Mutations in a minibinder designed against an Actinomycetes SCP orthologue domain-containing protein

The target was a bacterial SCP orthologue domain-containing protein from Actinomycetes.

Target sequence: MARRRIDPGEGERTVAQWQADRASPAEVRTAVRYTLEELAERVPGTSVEVRVPPAGVVQVIEGPRHTRGTPPNVVETDQQTWLRLVTGQLTWAQALATGAVSASGQRADLDAVLPLFVR

Starting sequence of the 68-residue minibinder: DEALEKLKNIYAGNQEDEYRTDRTEMLNWLFDKGVSDEEWYKFYKGEMPFEEALKYFREFMEWKKKQQ

Computed backbone of the complex, before any changes:
Amino acid sequence: MARRRIDPGEGERTVAQWQADRASPAEVRTAVRYTLEELAERVPGTSVEVRVPPAGVVQVIEGPRHTRGTPPNVVETDQQTWLRLVTGQLTWAQALATGAVSASGQRADLDAVLPLFVR
Amino acid sequence: DEALEKLKNIYAGNQEDEYRTDRTEMLNWLFDKGVSDEEWYKFYKGEMPFEEALKYFREFMEWKKKQQ
């Protein structure tokens, strides 16, 4: 589904501001929204829902077969944790172990697709 | 009434792909529309009164049709 996209230059700038610990709350939301859009573009699909309120929600990753009666695949986390994951400051395994990310469903696993930005 | 039927299913917690996609797109549309974080969270948590959500959802569906 086509969707308005944050300008890559602005998105990248807000991520850099966050990494430098200088992002405003609005810049954090923009960085989160941009990185969610980047994930959905890199691994398009509808099998996993990634929720980072209040900045946004995306569906990502092509699903193989639906398993009848199983819960949907959902990843939920906060804005700071999400930015740490996409920039490589926190690994997927670390986020799960500490409870910083909630992952439910058999295929709610982002390990293979993170980080998005190595800086 | 398509909007009414879809929103009833979303509020009932129907996990079928169609309704999950509609909910996700609605959430992103609400963000783009500029609703407050409080209103966004109300819909996200299923706490927005149905009639209020239906008003937004009808606008969302009109917007979505224009994207096609």
């Amino acid at each position: 589904m086509a969707r308005r996209r944050i300008d890559p230059g602005e998105g990248e700038r807000t991520v850099a501001q966050w990494q430098a610990d200088r992002a405003s709350p609005a810049e954090v939301r923009t960085a989160v929204r941009y990185t969610l859009e980047e994930l959905a573009e890199r691994v398009p699909g509808t099998s996993v829902e990634v929720r980072v309120p209040p900045a946004g929600v995306v569906q990502v990753i092509e699903g193989p077969r639906h398993t009848r009666g199983t819960p949907p695949n959902v990843v939920e986390t906060d804005q700071q944790t999400w930015l740490r994951l996409v920039t490589g400051q926190l690994t997927w395994a670390q986020a799960l172990a500490t409870g910083a990310v909630s992952a439910s469903g058999q295929r709610a696993d982002l390990d293979a697709v993170l980080p998005l930005f190595v800086r | 009434d398509e909007a009414l039927e879809k929103l009833k299913n979303i509020y009932a917690g129907n996990q079928e792909d169609e309704y999950r996609t509609d909910r996700t797109e609605m959430l992103n549309w609400l963000f783009d529309k500029g609703v407050s974080d409080e209103e966004w969270y109300k819909f996200y948590k299923g706490e927005m009164p149905f009639e209020e959500a239906l008003k937004y959802f009808r606008e969302f569906m009109e917007w979505k049709k224009k994207q096609q």

All structures and binding outcomes described here were computed, and none was measured.

The first candidate combined E25K and Y41D, and its binding was predicted to be poorer than that of the starting design, which remained the reference. Binder E25, in helix 2, had no steady target contact, whereas Y41, in helix 3, lay against target P53 and P54. The candidate could not be placed reliably, but a short, charged aspartate plausibly made a poor cover for two nonpolar proline rings.

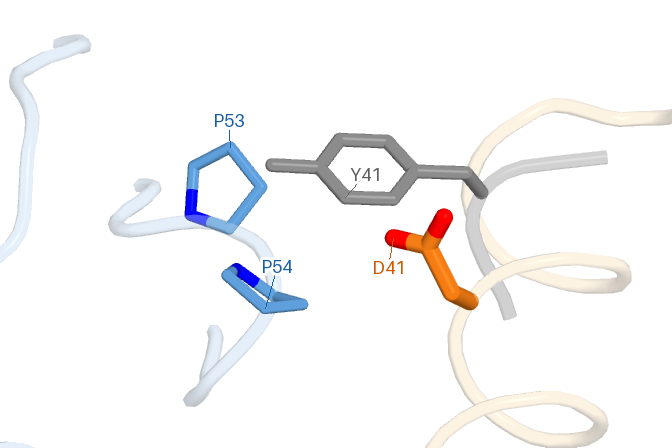
Y41D beside target P53 and P54, with the old side chain in gray, the new one in orange and target residues in blue. These views use one predicted model apiece and draw its polar contacts as dashes; the text counts only contacts that most of the models share.

For the D17G and D32R variant, the predicted strength of binding shrank. In helix 2 of the reference, D17 grazed target H66 and D32 formed a salt bridge with target R33. No dependable pose emerged. Arginine at position 32 would have set two positive charges together, and glycine may have loosened the helix.

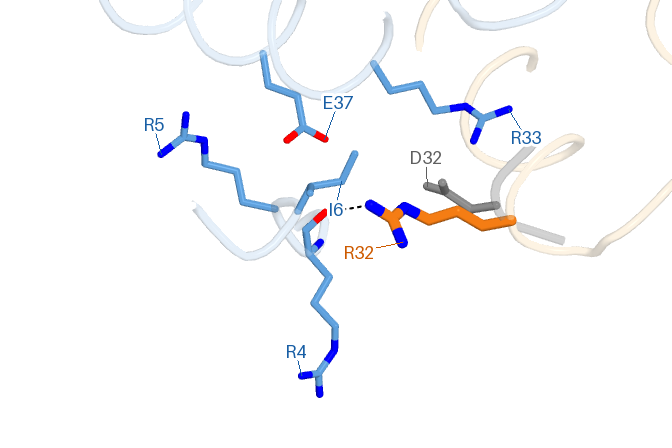
D32R with target R4, R5, I6, R33 and E37.

N28E with Y44F was predicted to make the design a looser binder than the reference. Binder N28, in helix 2, had hydrogen-bonded to target R33 and the V57 backbone. Binder Y44, in helix 3, had rested on target R51 and P53 and hydrogen-bonded to E76. The new geometry was uncertain, but phenylalanine lacks the tyrosine hydroxyl and glutamate lacks the amide donor, so both sites may have lost hydrogen bonds.

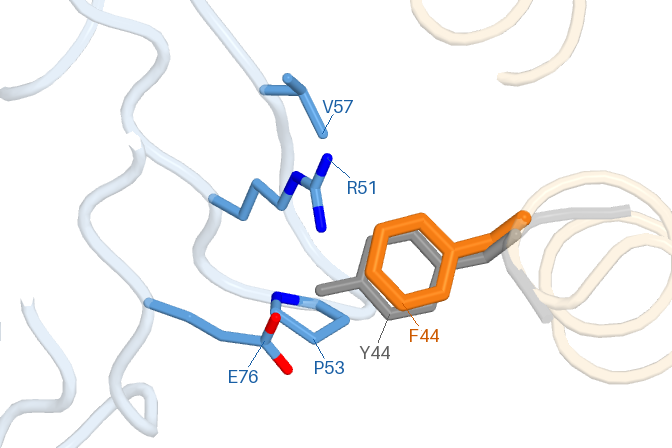
Y44F with target R51, P53, V57 and E76.

A candidate carrying N28E and D32S came out behind the reference in the prediction. Both original helix 2 residues had engaged target R33, with D32 supplying the salt bridge. The variant had no trustworthy placement, although the result suggested that moving the negative charge one helical turn did not substitute for the original amide and acid.

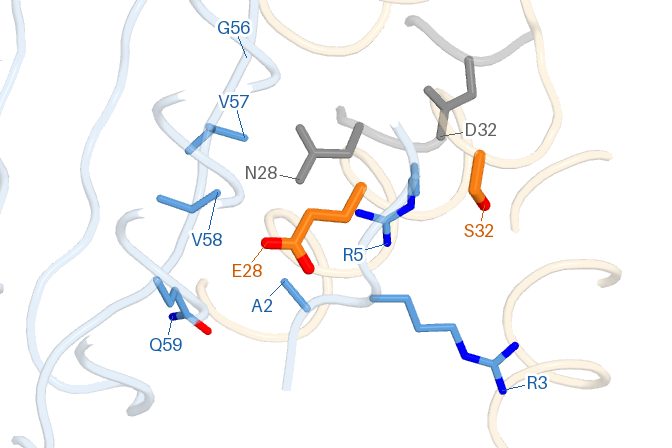
N28E and D32S near target A2, R3, R5 and G56 to Q59.

When N28Y and F31Q were modeled, the complex was destabilized. Binder F31, in helix 2, had packed against target R29, R33 and A55. The replacement contacts could not be established. Glutamine may have offered too little nonpolar surface there, and tyrosine may have been too large to reproduce the bond from binder N28 to the target backbone.

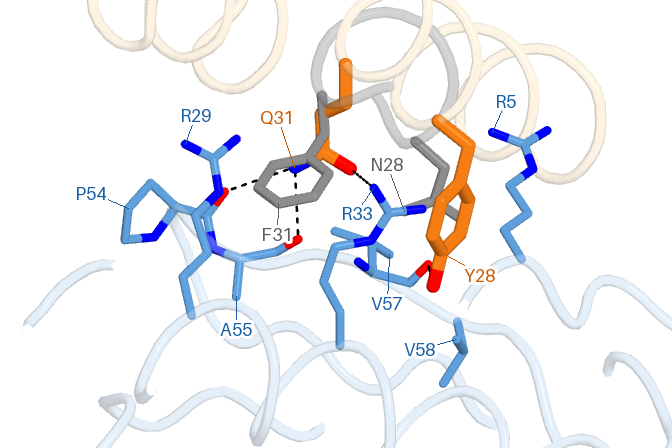
N28Y and F31Q with nearby target residues, including R29, R33, A55 and V57.

With Y41W and Y44N, predicted binding went down sharply. The two helix 3 tyrosines had together covered target R51, P53 and P54. The modeled arrangement was unreliable, but asparagine was probably too short both to cover this surface and to reach target E76. Any effect of the bulkier tryptophan could not be separated out.

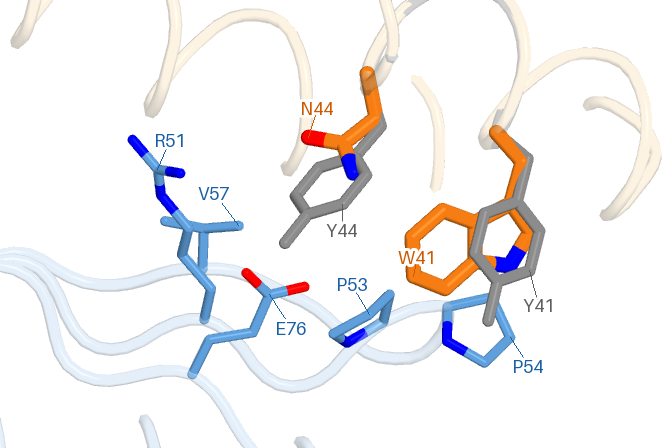
Y44N and Y41W laid onto the reference pose, with target R51, P53, P54, V57 and E76.

With F31Y and D37Q in place, binding to the target was predicted to be better. Binder Y31 retained the packing against target R29, R33 and A55. In helix 3, Q37 stayed against target P54 but gave up the aspartate's salt bridge to R29. Binder N28 also traded its packing on target R33 for a hydrogen bond. These contacts did not clearly explain the gain, though the salt bridge appeared dispensable in this pairing. The candidate became the reference.

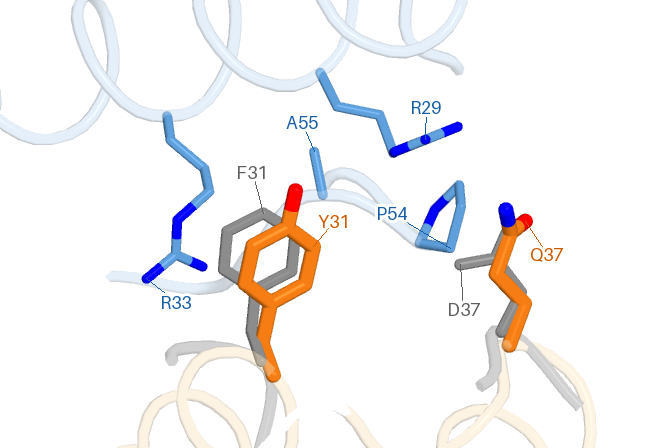
F31Y and D37Q with target R29, R33, P54 and A55.

For the D17A and E25F variant, computed binding strength fell steeply. In the updated reference, binder D17 touched target R65 and hydrogen-bonded to the H66 backbone, while binder E25 lay against target M1. The candidate's position was unresolved. Alanine cannot make a side-chain hydrogen bond, and phenylalanine may have left a nonpolar ring exposed.

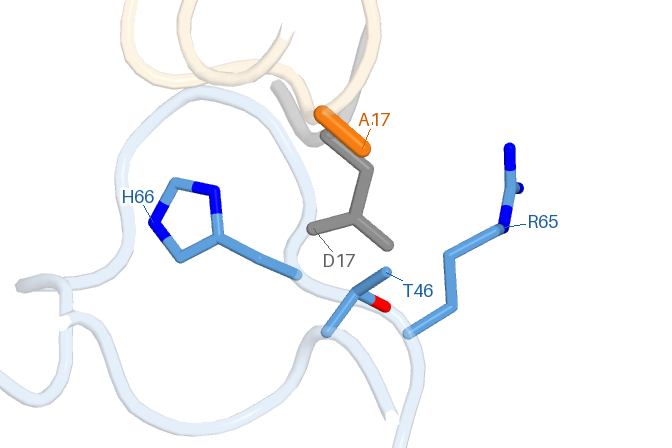
D17A with target T46, R65 and H66.

T21S with Y44R was predicted to make a far looser binder. Binder T21, in helix 2, had hydrogen-bonded to target Q59, a role serine could in principle retain. No reliable structure was available to check this. Arginine at position 44 would have removed an aromatic ring and brought positive charge near target R51, perhaps outweighing any attraction to E76.

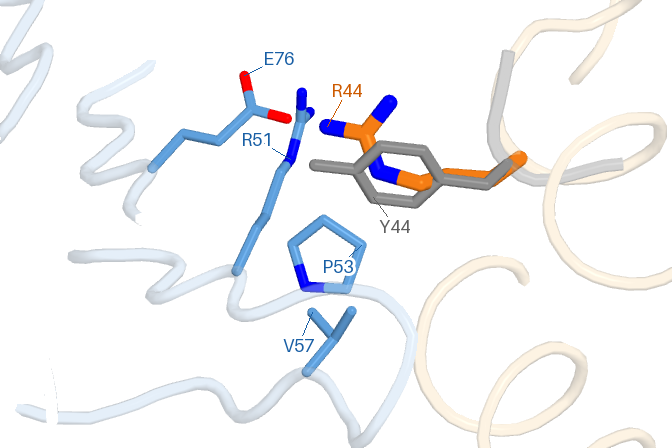
Y44R laid onto the reference pose, with target R51, P53, V57 and E76.

If tested, the L27Y and Q37R candidate would be expected to finish far behind the reference. Binder L27, in helix 2, had only brushed target V57, and binder Q37 had rested on target P54. The model did not settle on a binding mode. Tyrosine may have crowded the leucine site, and arginine may have been repelled by target R29.

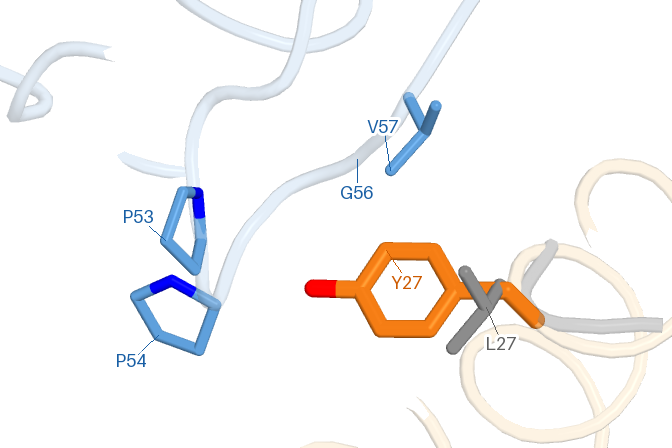
L27Y laid onto the reference pose, with target P53, P54, G56 and V57.

When R20S and T24Q were modeled together, the complex was strongly destabilized. In binder helix 2, R20 had made glancing contact with target T46, Q59, H66 and P72, while T24 had sat against the target strand at V57, V58 and Q59. The new contacts were unknown, but glutamine may have been too long for the space between helix and strand, and serine probably lacked the arginine's reach.

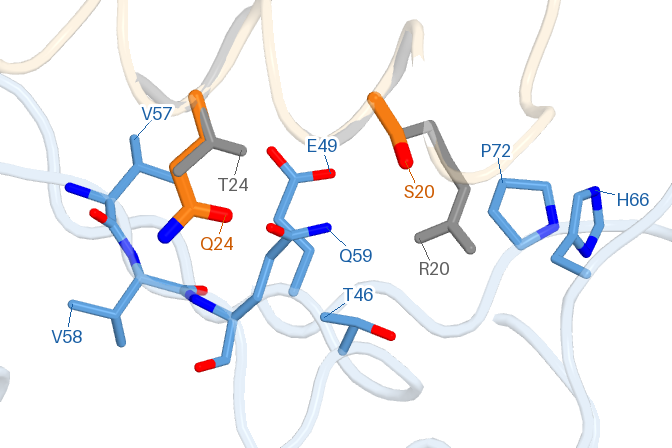
T24Q and R20S laid onto the reference pose, with target T46, E49, V57 to Q59, H66 and P72.

With L27M and Y44R, predicted binding went down substantially. No credible pose showed what replaced the light contact of binder L27 with target V57, or the bond from binder Y44 to target E76. Y44R had now accompanied large losses alongside two different conservative mutations, which cast suspicion on the arginine without isolating it.

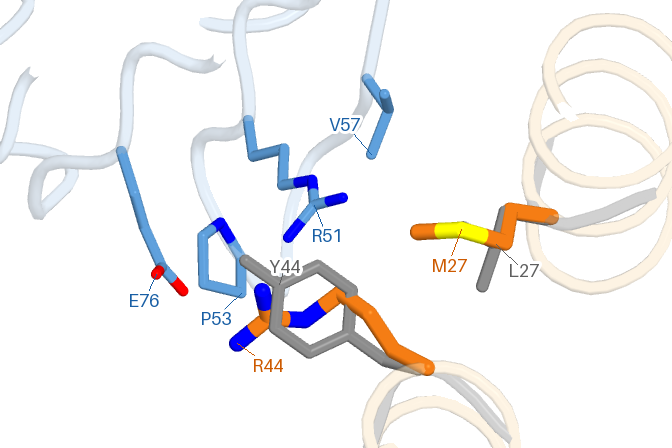
Y44R and L27M laid onto the reference pose, with target R51, P53, V57 and E76.

Once N28I and D32I were made, binding was expected to be much poorer. Binder N28 had hydrogen-bonded to target R33 and the V57 backbone, and binder D32 had paired with the charge of R33. Isoleucine side chains can form none of these bonds. Although the candidate's placement was doubtful, the loss suggested that nonpolar bulk could not replace polar partners at this site.

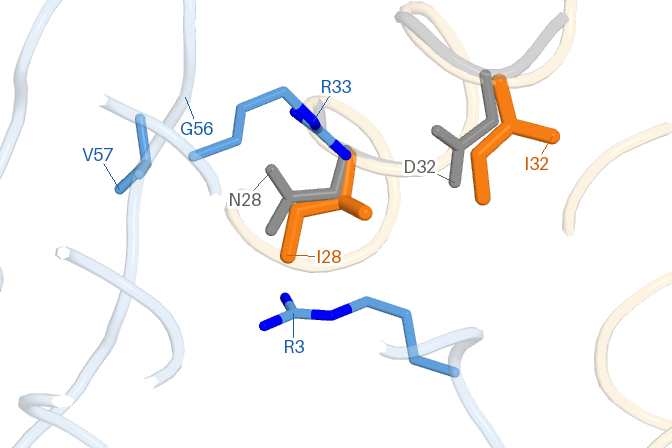
N28I and D32I laid onto the reference pose, with target R3, R33, G56 and V57.

For the Q15V and R20Y variant, the predicted strength of binding shrank. Binder Q15, in a loop, had lain against target H66 and P72, whereas V15 only skimmed H66, T67 and T70. Binder Y20 engaged the target more closely than the arginine had, hydrogen-bonding to E49 and R51 and resting against E49, H66 and P72. Binder N28, however, lost its hydrogen bond to target R33. That loss and the weaker loop packing may have outweighed the tyrosine's new contacts.

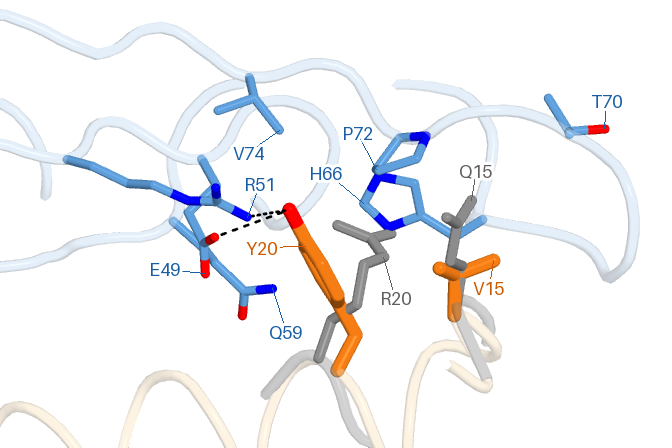
R20Y and Q15V with target E49, R51, Q59, H66, T70, P72 and V74.

R23W with W40H gave a much looser binder in the computation. Binder R23, in helix 2, had formed a salt bridge with target E49 despite lying near the positive R51. Binder W40, in helix 3, had spanned target P53, P54 and V57. The candidate could not be positioned with confidence, but tryptophan at position 23 would have removed the salt bridge, and the smaller, more polar histidine probably covered the nonpolar patch less well.

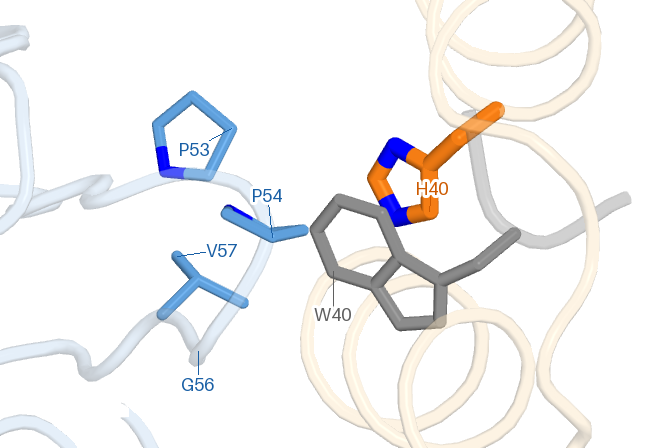
W40H with target P53, P54, G56 and V57.

A candidate carrying Q15Y and Y41M came out ahead of the reference in the prediction. Binder Y15 lay against target P71 and P72, where glutamine had contacted H66 and P72. Binder M41 preserved the packing on target P53 and P54, while binder E25 lost its contact with target M1. Aromatic rings often stack favorably on prolines, so the new loop contact was a plausible contributor, although neither mutation was examined alone. Both were carried into the new reference.

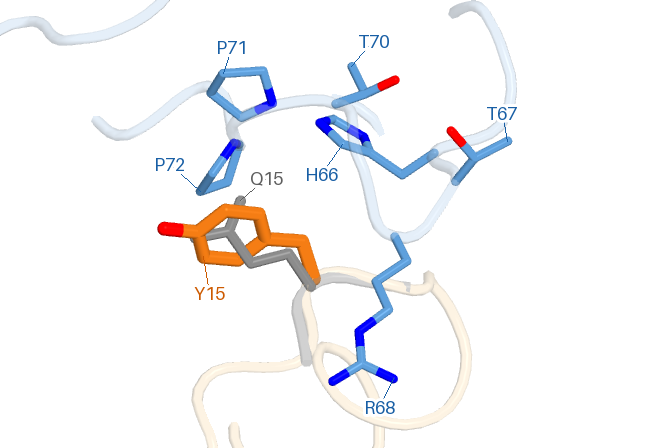
Q15Y with target H66, T67, R68, T70, P71 and P72.

When T24I and W40Y were modeled, the complex was destabilized. In this reference, binder T24 hydrogen-bonded to target E49 and packed along V57, V58 and Q59. Isoleucine touched E49, V57 and Q59 but lost the hydrogen bond and the V58 contact. Binder Y40 reached only target P54, whereas tryptophan had also covered P53 and V57. Elsewhere, binder N28 lost its hydrogen bond to target R33, and binder E25 and W63 gained contacts with target M1. Those additions apparently did not offset the lost bonds and the reduced nonpolar coverage.

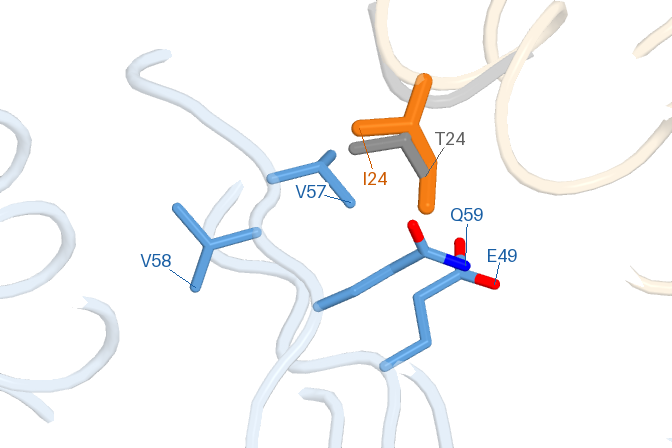
T24I with target E49, V57, V58 and Q59.

With D17E and E62K, predicted binding went up. Binder D17 had rested on target H66 and hydrogen-bonded to its backbone. E17 instead packed against and hydrogen-bonded to target T46, and formed a salt bridge with R65. The extra methylene probably gave the carboxylate the reach to engage both. Binder position 62, in helix 4, had no steady target contact before or after, although an indirect effect of its charge reversal could not be excluded. The candidate became the reference.

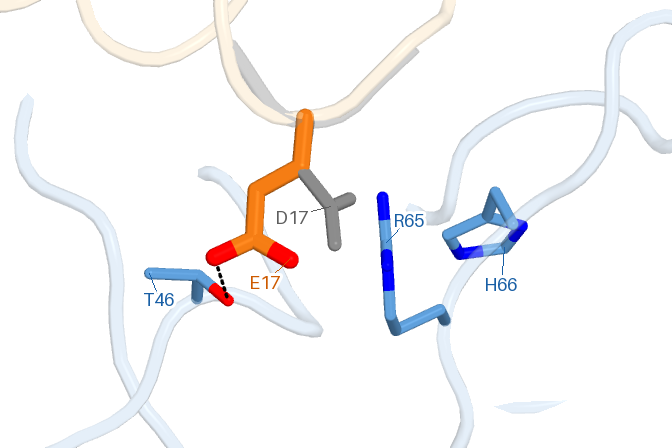
D17E with target T46, R65 and H66.

With E17S and M41Y in place, binding was predicted to be far poorer. Binder E17 had engaged target T46 and R65, and binder M41 had covered target P53 and P54. The resulting geometry was uncertain, but a short, neutral serine could not have kept the salt bridge. Tyrosine at position 41 had packed on the same prolines in earlier references, making E17S the likelier cause, though the reversion may also have contributed. The reference was unchanged.

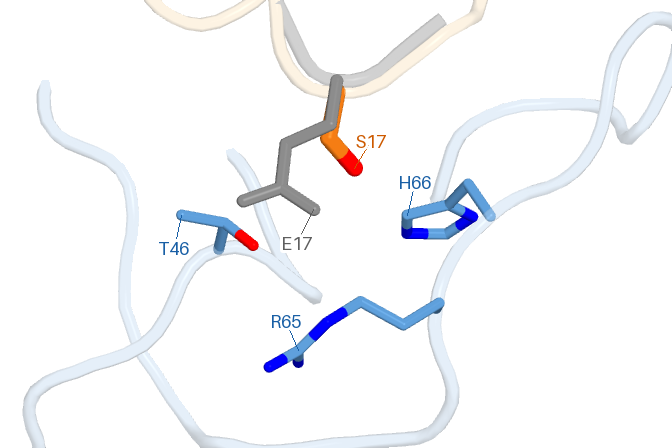
E17S with target T46, R65 and H66.

The best design overall carried Q15Y, D17E, F31Y, D37Q, Y41M and E62K. It was predicted to bind far better than the starting design, and its interface was modeled with confidence.

Final sequence: DEALEKLKNIYAGNYEEEYRTDRTEMLNWLYDKGVSQEEWMKFYKGEMPFEEALKYFREFMKWKKKQQ

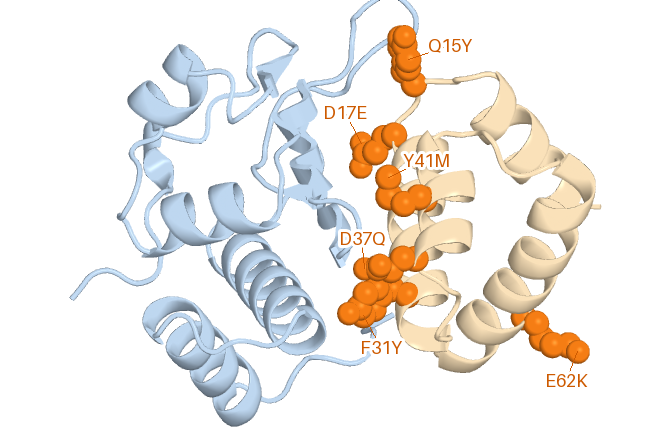
The whole final complex, with the target in pale blue, the binder in pale orange and the side chains that differ from the start as orange spheres.

Taken together, the predictions favored a binder whose helix 2 offered specific polar partners to the target. These were a glutamate at position 17 for target T46 and R65, a threonine at 21 for Q59, an arginine at 23 for E49, and a compact threonine at 24 that bonded to E49 while lying along V57 to Q59. An asparagine at 28 and an aspartate at 32 held target R33, with the asparagine also bonding to the V57 backbone. Leucine at 27 and arginine at 20 added contacts with target V57 and with T46 and P72, respectively.

Around these bonds, the predictions favored aromatic or nonpolar cover, especially over the target's prolines. Tyrosine at binder position 15 suited target P71 and P72, while tryptophan at 40 and methionine at 41 suited P53 and P54, with a neutral glutamine at 37 alongside. Tyrosine at 31 lay against target R29, R33 and A55, and tyrosine at 44 combined packing on R51 and P53 with a hydrogen bond to E76.

The predictions disfavored candidates that put arginine at binder positions 32, 37 or 44, near the target's own arginines. They also disfavored those that removed the acid at 17 or 32, replaced N28 or Y44, enlarged T24, shrank W40 or placed an acid at 41. Because mutations were always made in pairs, each preference at a single position remained an inference.